# Antibody loops against a BON domain-containing protein

Our target is a BON domain-containing protein, its residues written without a prefix: MRYEIRIEGHLSETLAKAFPELGHVVMSGQTVLFGPVVDEAHLYGLLARCQSLGLRVVEMRQLPD

The starting antibody Fv, with heavy (H:) and light (L:) chains each numbered sequentially: VH: QVQLVQSGAEVKKPGSSVKVSCKASGGKFIYSATSWVRQAPGQGLEWMGWIISIFGTANYAQKFQGRVIITADESSNTAYMELNSLKSEDTAVYYCAKSELQREGGVLSIKPVEFHIWGQGTMVTVSS VL: DIVLTQTPLSLPVSLGDQASISCRSSQSLLKDDGTNGLHWYLQKPGQSPKLLIYKASNRASGVPDRFSGSGSGTDFTLKISRVEAEDLGVYFCSQGYDPDSVTFGAGTKLELK

A model of the two together, with the target as the first chain:
Amino acid sequence: MRYEIRIEGHLSETLAKAFPELGHVVMSGQTVLFGPVVDEAHLYGLLARCQSLGLRVVEMRQLPD
Amino acid sequence: QVQLVQSGAEVKKPGSSVKVSCKASGGKFIYSATSWVRQAPGQGLEWMGWIISIFGTANYAQKFQGRVIITADESSNTAYMELNSLKSEDTAVYYCAKSELQREGGVLSIKPVEFHIWGQGTMVTVSS
Amino acid sequence: DIVLTQTPLSLPVSLGDQASISCRSSQSLLKDDGTNGLHWYLQKPGQSPKLLIYKASNRASGVPDRFSGSGSGTDFTLKISRVEAEDLGVYFCSQGYDPDSVTFGAGTKLELK
């Protein structure tokens, strides 16, 4: 499964590296984290990491193959 | 070898629109950013925006917001740039350019503003 | 927008000369990972631009080692140790520090005396 997680604002390069398993790109005032998610526990873990870092998740969606 | 091939030159009247295509060959690049950059005759380079096909939304330069539409068709490996309400000042060569994809530990690394591969350019002439 | 100021705008040389081109940014391009979001391109007459140097100092694939980039923050330099005929054209710096607002310098034309 692949997901995108859109974060409000531009993440610094250092903060984006807190998600070493995901790619990232800055666009339109947001940061898109994207990549493989192995199971539901991994997805929840990613969202919890966002929360612990004070990041505001705007959108999450499953990406097509 | 990845190559970018753009549509042919166009002559347009003021007030009309133009749509330039940019087809990538050598594979599908749904994570690769495609940028559009223009160059008026004898002038420098001006960035217009970029798109990553899988995300479906474009990132536009403020100058062109509201006049330019950048899209991508993943199935044809083609990006498009449409510029509306053309003026004589829009006479330029229009380039598409792509960043290279990298993998770090199996994860894609997108560098959207490092323009590693360029199309041949499309001359758009706007004349009254 | 981040303004990039290139000097000189025209640089006449003889083949074999050393050439040096400056790019100055209106704000720092240094990211918190220690890299700079500044890139150099060459556009030869009648051709599309070609990437030479990325992140201030890294040569792109296939670029000869006579090209070198240096600098950090607001001041950057591209050097050519021995100019060859194939090096003639217009050199542009660009900043990718803000991917929502990419900008270019005005260009430096490297030409024969």

Every structure and binding effect we discuss is a computed prediction rather than a measurement.

## The outer heavy-chain loops and the light chain

We begin with H:Y31I + L:D33S. In the starting design, our template, H:Y31 hydrogen-bonds to R2 and rests against F34, while L:D33 lies against the like-charged E13. The predicted effect on binding is strongly unfavorable, and the variant cannot be placed reliably on the target. Isoleucine lacks tyrosine's hydroxyl and ring, which may matter, but we cannot separate the two substitutions.

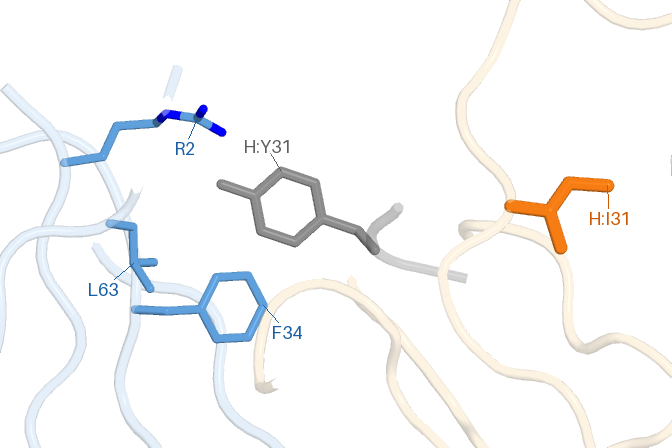
H:Y31I near R2, F34 and L63, with the variant overlaid on the earlier pose; in close-ups, the old side chain is gray, the new one orange and target residues blue. Each close-up shows one of several predicted models, with close polar atoms joined by dashes; the description keeps to bonds found in a majority of the models.

Next is H:N59G. This asparagine lies against M27 and forms hydrogen bonds with S28, including its backbone. In the model, the substitution seems to diminish affinity. Glycine only grazes those residues, and L:D32 also loses hydrogen bonds to E13 and T14. Removing the amide probably takes away a polar anchor here.

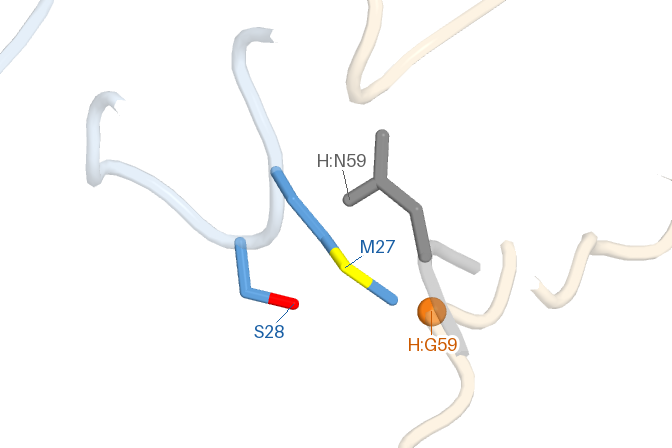
H:N59G beside target residues M27 and S28.

Now take L:D100N. The aspartate sits against H10 and S28, hydrogen-bonding to H10 and to the backbone of S28 and G29. The predicted verdict on binding is about neutral, so we keep the template. Asparagine retains only the bond to the S28 backbone. Elsewhere, H:S109 meets H24, while H:W50 leaves V26 and H:N59 loses a bond to S28. The negative charge appears dispensable, at least when a similarly shaped polar residue replaces it.

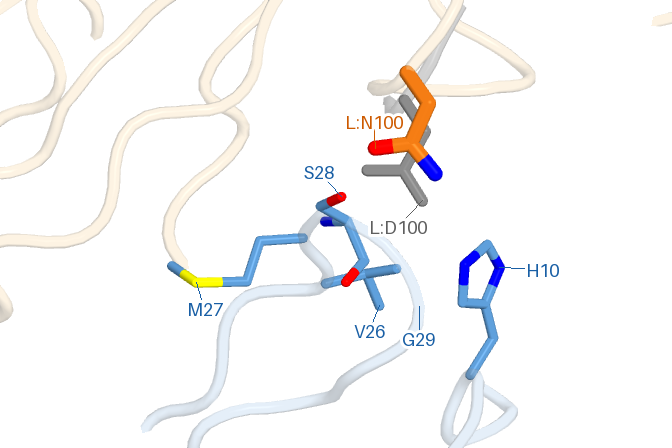
L:D100N with target residues H10, V26, M27, S28 and G29.

The next round pairs H:W50M + L:K31H. The tryptophan spreads over V25, V26 and M27, whereas the lysine just brushes E13. With this pair, the binder's predicted hold loosens sharply, and no dependable pose emerges. A flexible methionine may be a poor stand-in for a broad, rigid ring, although the histidine could also contribute.

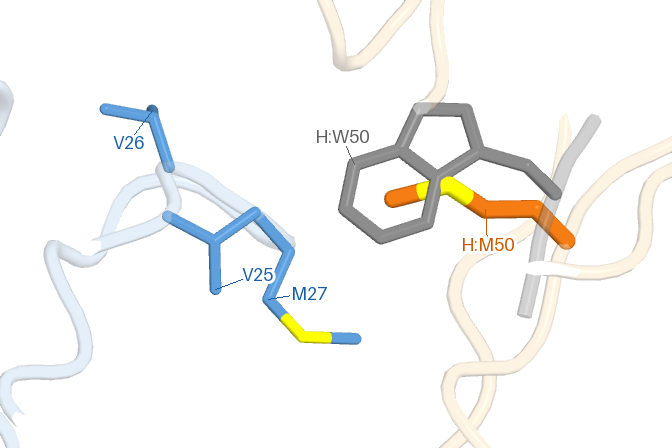
H:W50M next to target residues V25, V26 and M27.

Consider H:F55Y + L:D33E. H:F55 nestles among E4, V25, V32, F34 and L63, and L:D33 is still beside E13. The computed effect is unfavorable. Tyrosine keeps E4 and V32 and reaches M27, but gives up V25, F34 and L63, while glutamate preserves the like-charge encounter. H:L101, H:V107 and H:L108 gain packing, but H:W50, H:I54 and L:D32 lose contacts. The added hydroxyl may suit this largely nonpolar patch poorly, though neither substitution is tested alone.

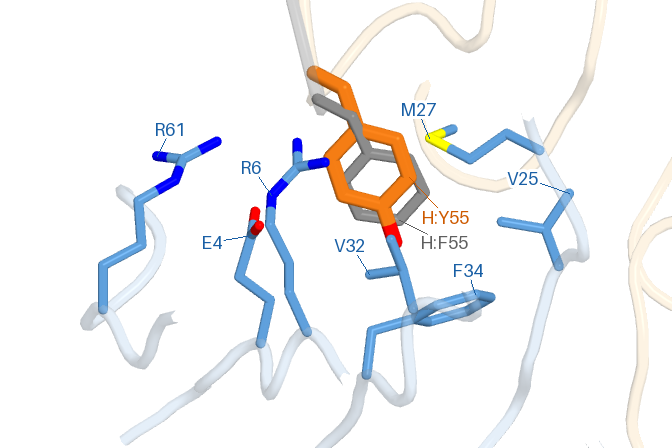
H:F55Y among target residues E4, R6, V25, M27, V32, F34 and R61.

## Around R6, H24 and F34

We turn to H:I30S + H:T57D. The isoleucine makes only glancing contact with R2, as does the threonine with R6 and M27. The pair seems to enhance predicted affinity, and it becomes the template. H:S30 has no lasting target contact, but H:D57 forms a salt bridge with R6. H:L101, H:V107 and H:L108 now pack against F34, A16 and L22, respectively, while H:W50, H:N59 and L:D32 shed some contacts. Pairing a carboxylate with arginine is a plausible source of the gain, but the credit belongs to both substitutions together.

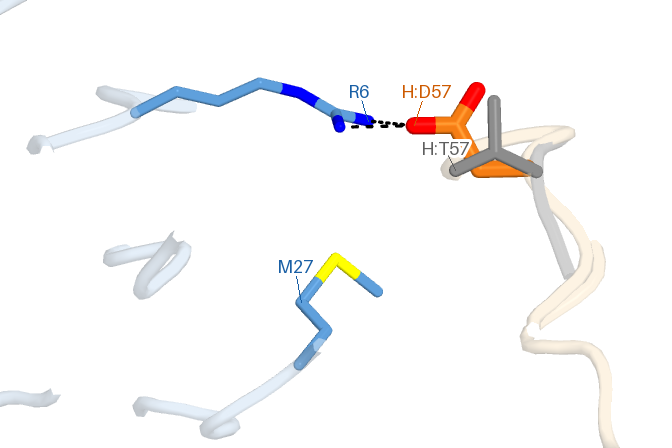
H:T57D beside target residues R6 and M27.

In CDR-H3 comes H:L108S. The leucine side chain leans on L22, and its backbone hydrogen-bonds with H24. Looking at this substitution, the computed verdict is favorable, and we carry it forward. Serine keeps the backbone bonding and gives up the L22 packing. The contacts do not explain the gain; perhaps a polar hydroxyl suits the loop's shape or its exposure to water.

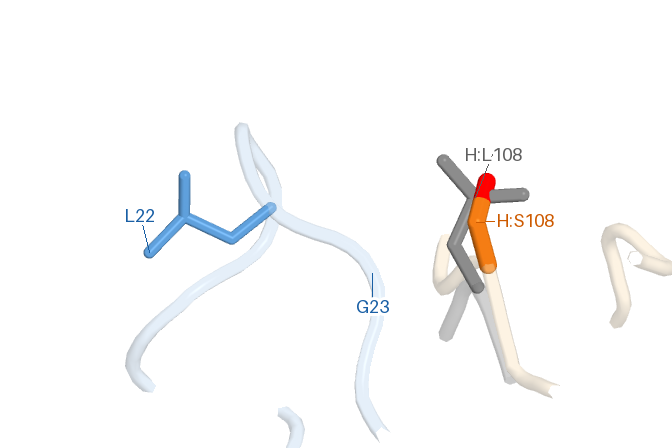
H:L108S near target residues L22 and G23.

Now we try H:F55A + H:G106L. The phenylalanine fills its patch around V25, V32 and F34, while the glycine scarcely reaches P20. Here the modelled hold on the target loosens. Alanine loses the ring's packing and makes only a backbone hydrogen bond to R61, an interaction that H:I54 loses. Leucine settles against K17 and P20, and H:R103 bonds to the P20 backbone, but L:P99 leaves H10. The new contacts may not repay the missing ring, or the loop may need glycine's flexibility.

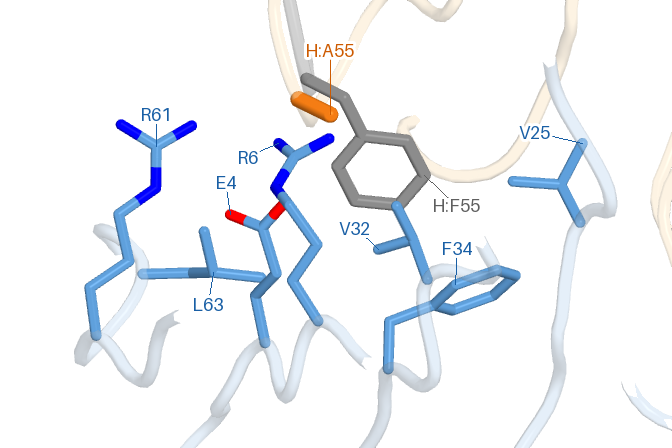
H:F55A with target residues E4, R6, V25, V32, F34, R61 and L63.

H:L101E replaces the leucine that rests on F34. Its predicted effect on binding is unfavorable. Glutamate finds no stable target contact, and H:V107 loses its packing on K17, although L:D100 gains a hydrogen bond to H10. A carboxylate probably prefers water to the aromatic surface that leucine can cover.

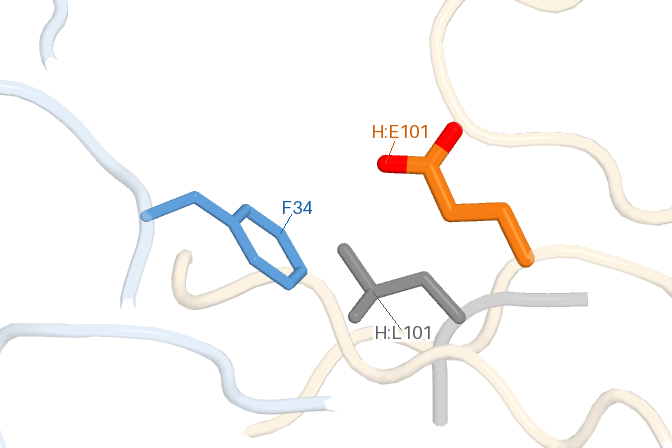
H:L101E near target residue F34.

H:F29Y changes a CDR-H1 residue with no persistent target contact. By the prediction, it seems to leave affinity about intact, and the template stays. Tyrosine does not engage the target either, though H:I54 loses its backbone bond to R61. The extra hydroxyl is presumably tolerated because it lies outside the interface.

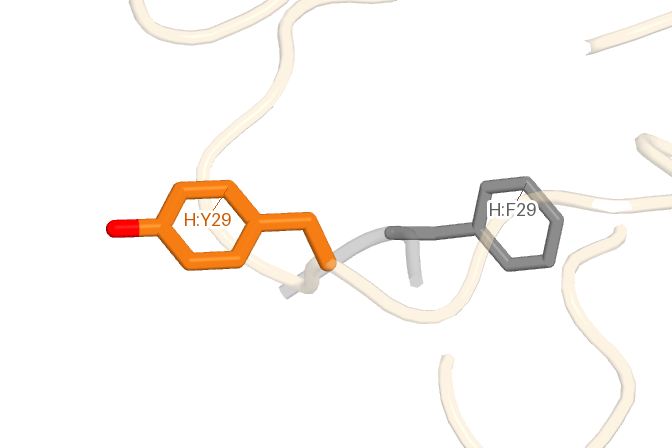
H:F29Y, with no target residue near enough to draw.

## CDR-H2 and the backbone contact at H24

With H:D57Q, we return to the aspartate that forms the salt bridge with R6. The predicted binding verdict is unfavorable. Glutamine hydrogen-bonds to R6 and lies against M27, while H:I54 again loses its bond to R61. A longer, neutral amide can still reach the arginine, but apparently makes a less suitable partner.

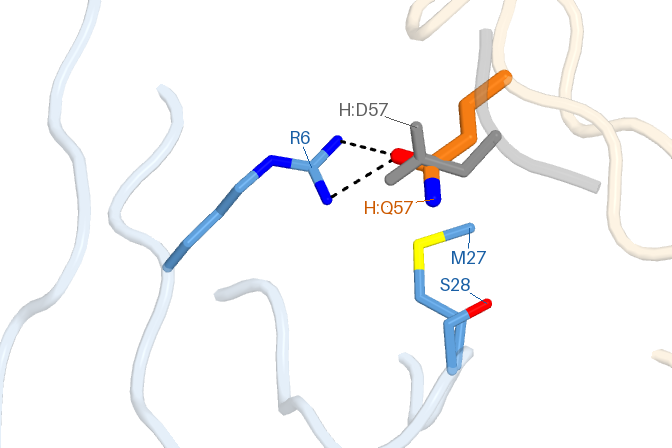
H:D57Q with target residues R6, M27 and S28.

Next, H:S108A alters the serine whose backbone bonds to H24. With alanine, the predicted hold loosens greatly. Yet the backbone hydrogen bonds remain, so the contacts leave this result unexplained. Since serine outperforms both leucine and alanine, small size cannot be the whole story. We might infer that its hydroxyl helps shape or solvate the loop.

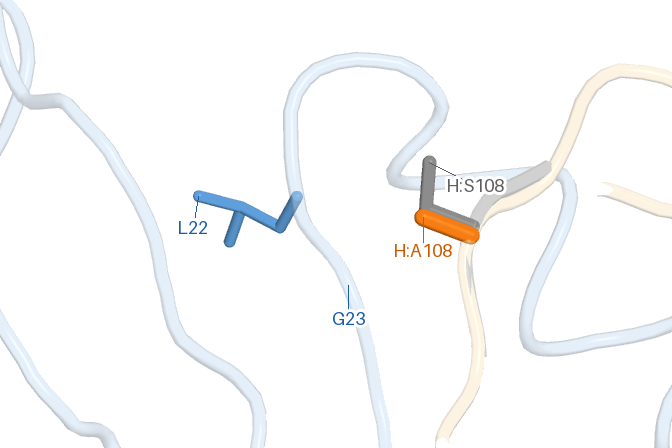
H:S108A near target residues L22 and G23.

Then comes H:F55K + L:D32T. H:F55 occupies its mostly nonpolar patch, and L:D32 hydrogen-bonds to S12, T14 and the backbone of E13 and T14. The computed effect is strongly unfavorable. Lysine leaves the patch and lies against the like-charged R61, while threonine keeps no steady contact. H:R103 gains a bond to the P20 backbone, but H:I54 and L:P99 lose their contacts with R61 and H10. Charge repulsion, lost packing and lost hydrogen bonds could all contribute.

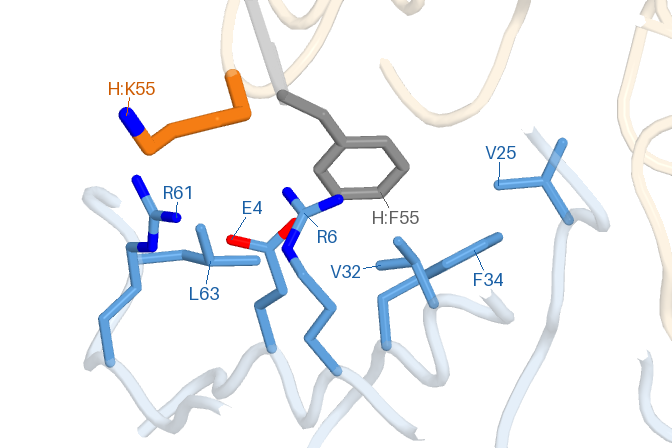
H:F55K among target residues E4, R6, V25, V32, F34, R61 and L63.

H:D57E lengthens the acidic side chain paired with R6 by one methylene. In the model, this seems to diminish affinity. Glutamate keeps the salt bridge and adds packing on M27, but the contacts of H:I54 with R61 and L:P99 with H10 disappear. Together with glutamine, it suggests that reach matters as well as charge: the longer side chains may disturb the surrounding fit.

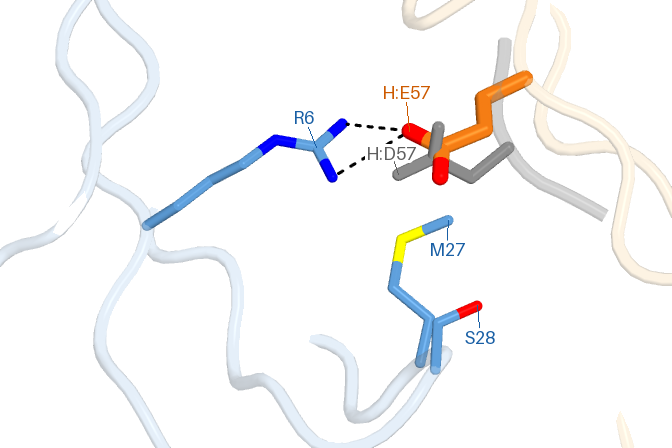
H:D57E beside target residues R6, M27 and S28.

## The V25 surface and the light-chain edge

Take H:I52V + H:I110L. Both isoleucines touch V25, and H:I110 also contacts F34 and pairs its backbone with that of H24. For this pair, the modelled verdict is unfavorable. Valine loses steady contact, while leucine keeps V25 and H24 but misses F34. H:R103 picks up the P20 backbone, and H:I54 lets go of R61. Shortening one side chain and moving the branch of the other probably leaves this surface less well covered, though we cannot apportion the cost.

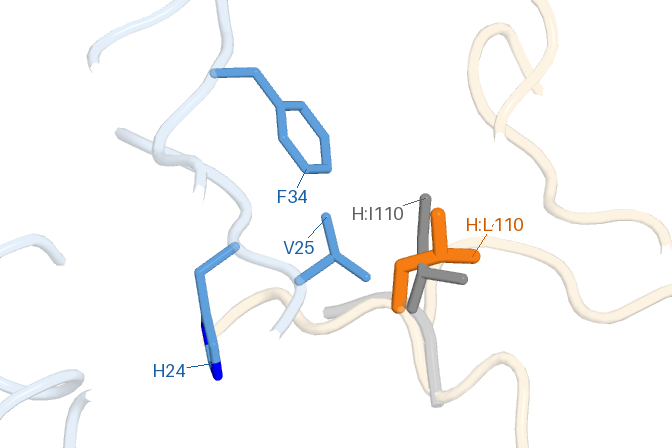
H:I110L with target residues H24, V25 and F34.

Another round combines H:R103Y + L:D33Y. The arginine only skims P20, and the aspartate lies against E13. With these substitutions, the binder's computed hold loosens. H:Y103 has no sustained target contact, whereas L:Y33 packs against E13 and T14 and hydrogen-bonds to T14. Those contacts look helpful and the like-charge pairing is gone, so they do not account for the outcome. Losing the arginine could mask a benefit, or the light-chain tyrosine could carry its own cost.

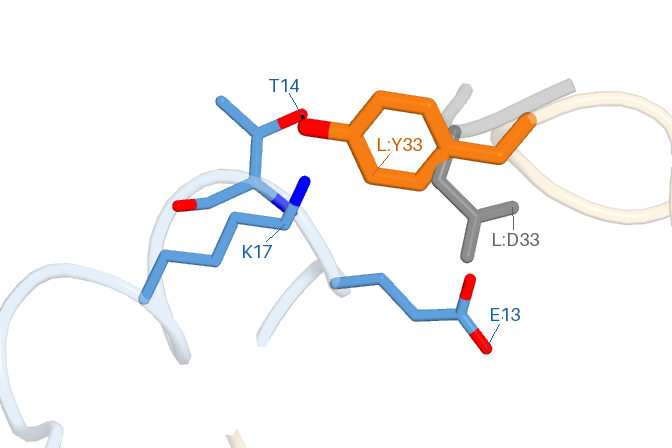
L:D33Y beside target residues E13, T14 and K17.

Now consider L:P99V, at a proline that rests against H10 in the template. The predicted effect on binding is favorable, and this variant becomes the template. Valine packs against M27 instead. Its branched, nonpolar side chain plausibly suits the methionine, and releasing proline's backbone constraint may also help CDR-L3 settle.

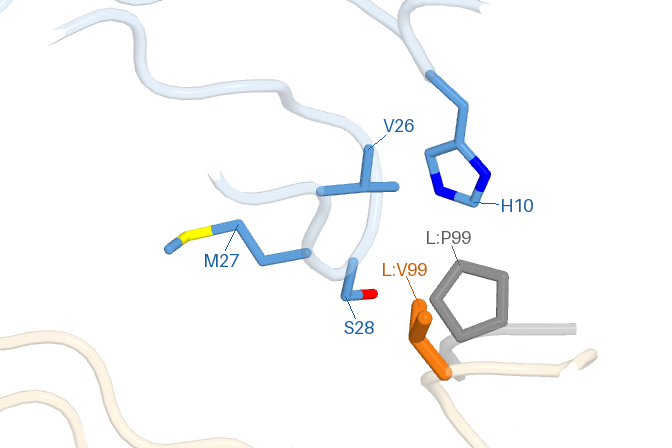
L:P99V with target residues H10, V26, M27 and S28.

## The whole interface

The best design overall carries H:I30S + H:T57D + H:L108S + L:P99V. It is predicted to bind far better than the starting design, and its interface is modelled with confidence.

Its sequence is: VH: QVQLVQSGAEVKKPGSSVKVSCKASGGKFSYSATSWVRQAPGQGLEWMGWIISIFGDANYAQKFQGRVIITADESSNTAYMELNSLKSEDTAVYYCAKSELQREGGVSSIKPVEFHIWGQGTMVTVSS VL: DIVLTQTPLSLPVSLGDQASISCRSSQSLLKDDGTNGLHWYLQKPGQSPKLLIYKASNRASGVPDRFSGSGSGTDFTLKISRVEAEDLGVYFCSQGYDVDSVTFGAGTKLELK

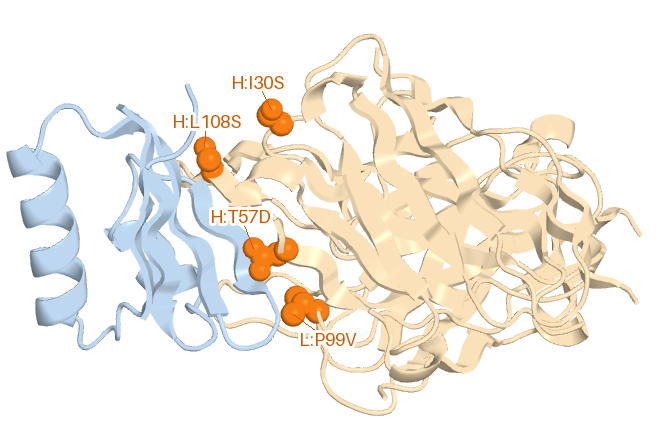
The final complex, with the target pale blue, the binder pale orange and side chains that differ from the start as orange spheres.

So what does this target want? The predictions favor nonpolar coverage of V25, M27, V32 and F34. Phenylalanine at H:55 sits at the center, supported by isoleucines at H:52 and H:110, leucine at H:101 and proline at H:112. Tryptophan at H:50 and valine at L:99 cover M27, while tyrosine at H:31 combines packing on F34 and L63 with a hydrogen bond to R2. Several of these are changed only in pairs, and H:P112 not at all, so their individual importance is less certain.

Around that core, the predictions favor specific polar residues: a short acid at H:57 for R6, asparagine over glycine at H:59, and serine at H:108, whose backbone joins that of H:I110 in bonding to H24. In the final model, L:D32 hydrogen-bonds to E13 and T14, and H:K111 forms a salt bridge with E13. L:100 accepts aspartate or asparagine, and H:29 phenylalanine or tyrosine.

The predictions argue against an acid at H:101, glutamine or glutamate at H:57, and alanine at H:108. More tentatively, they discourage replacing the aromatics at H:31, H:50 and H:55, especially with a positive charge near R61. The like-charge pairing of L:D33 with E13 remains, and no tested pair that removes it improves predicted binding. What the models favor most consistently is a well-covered hydrophobic surface, bordered by polar side chains of suitable length.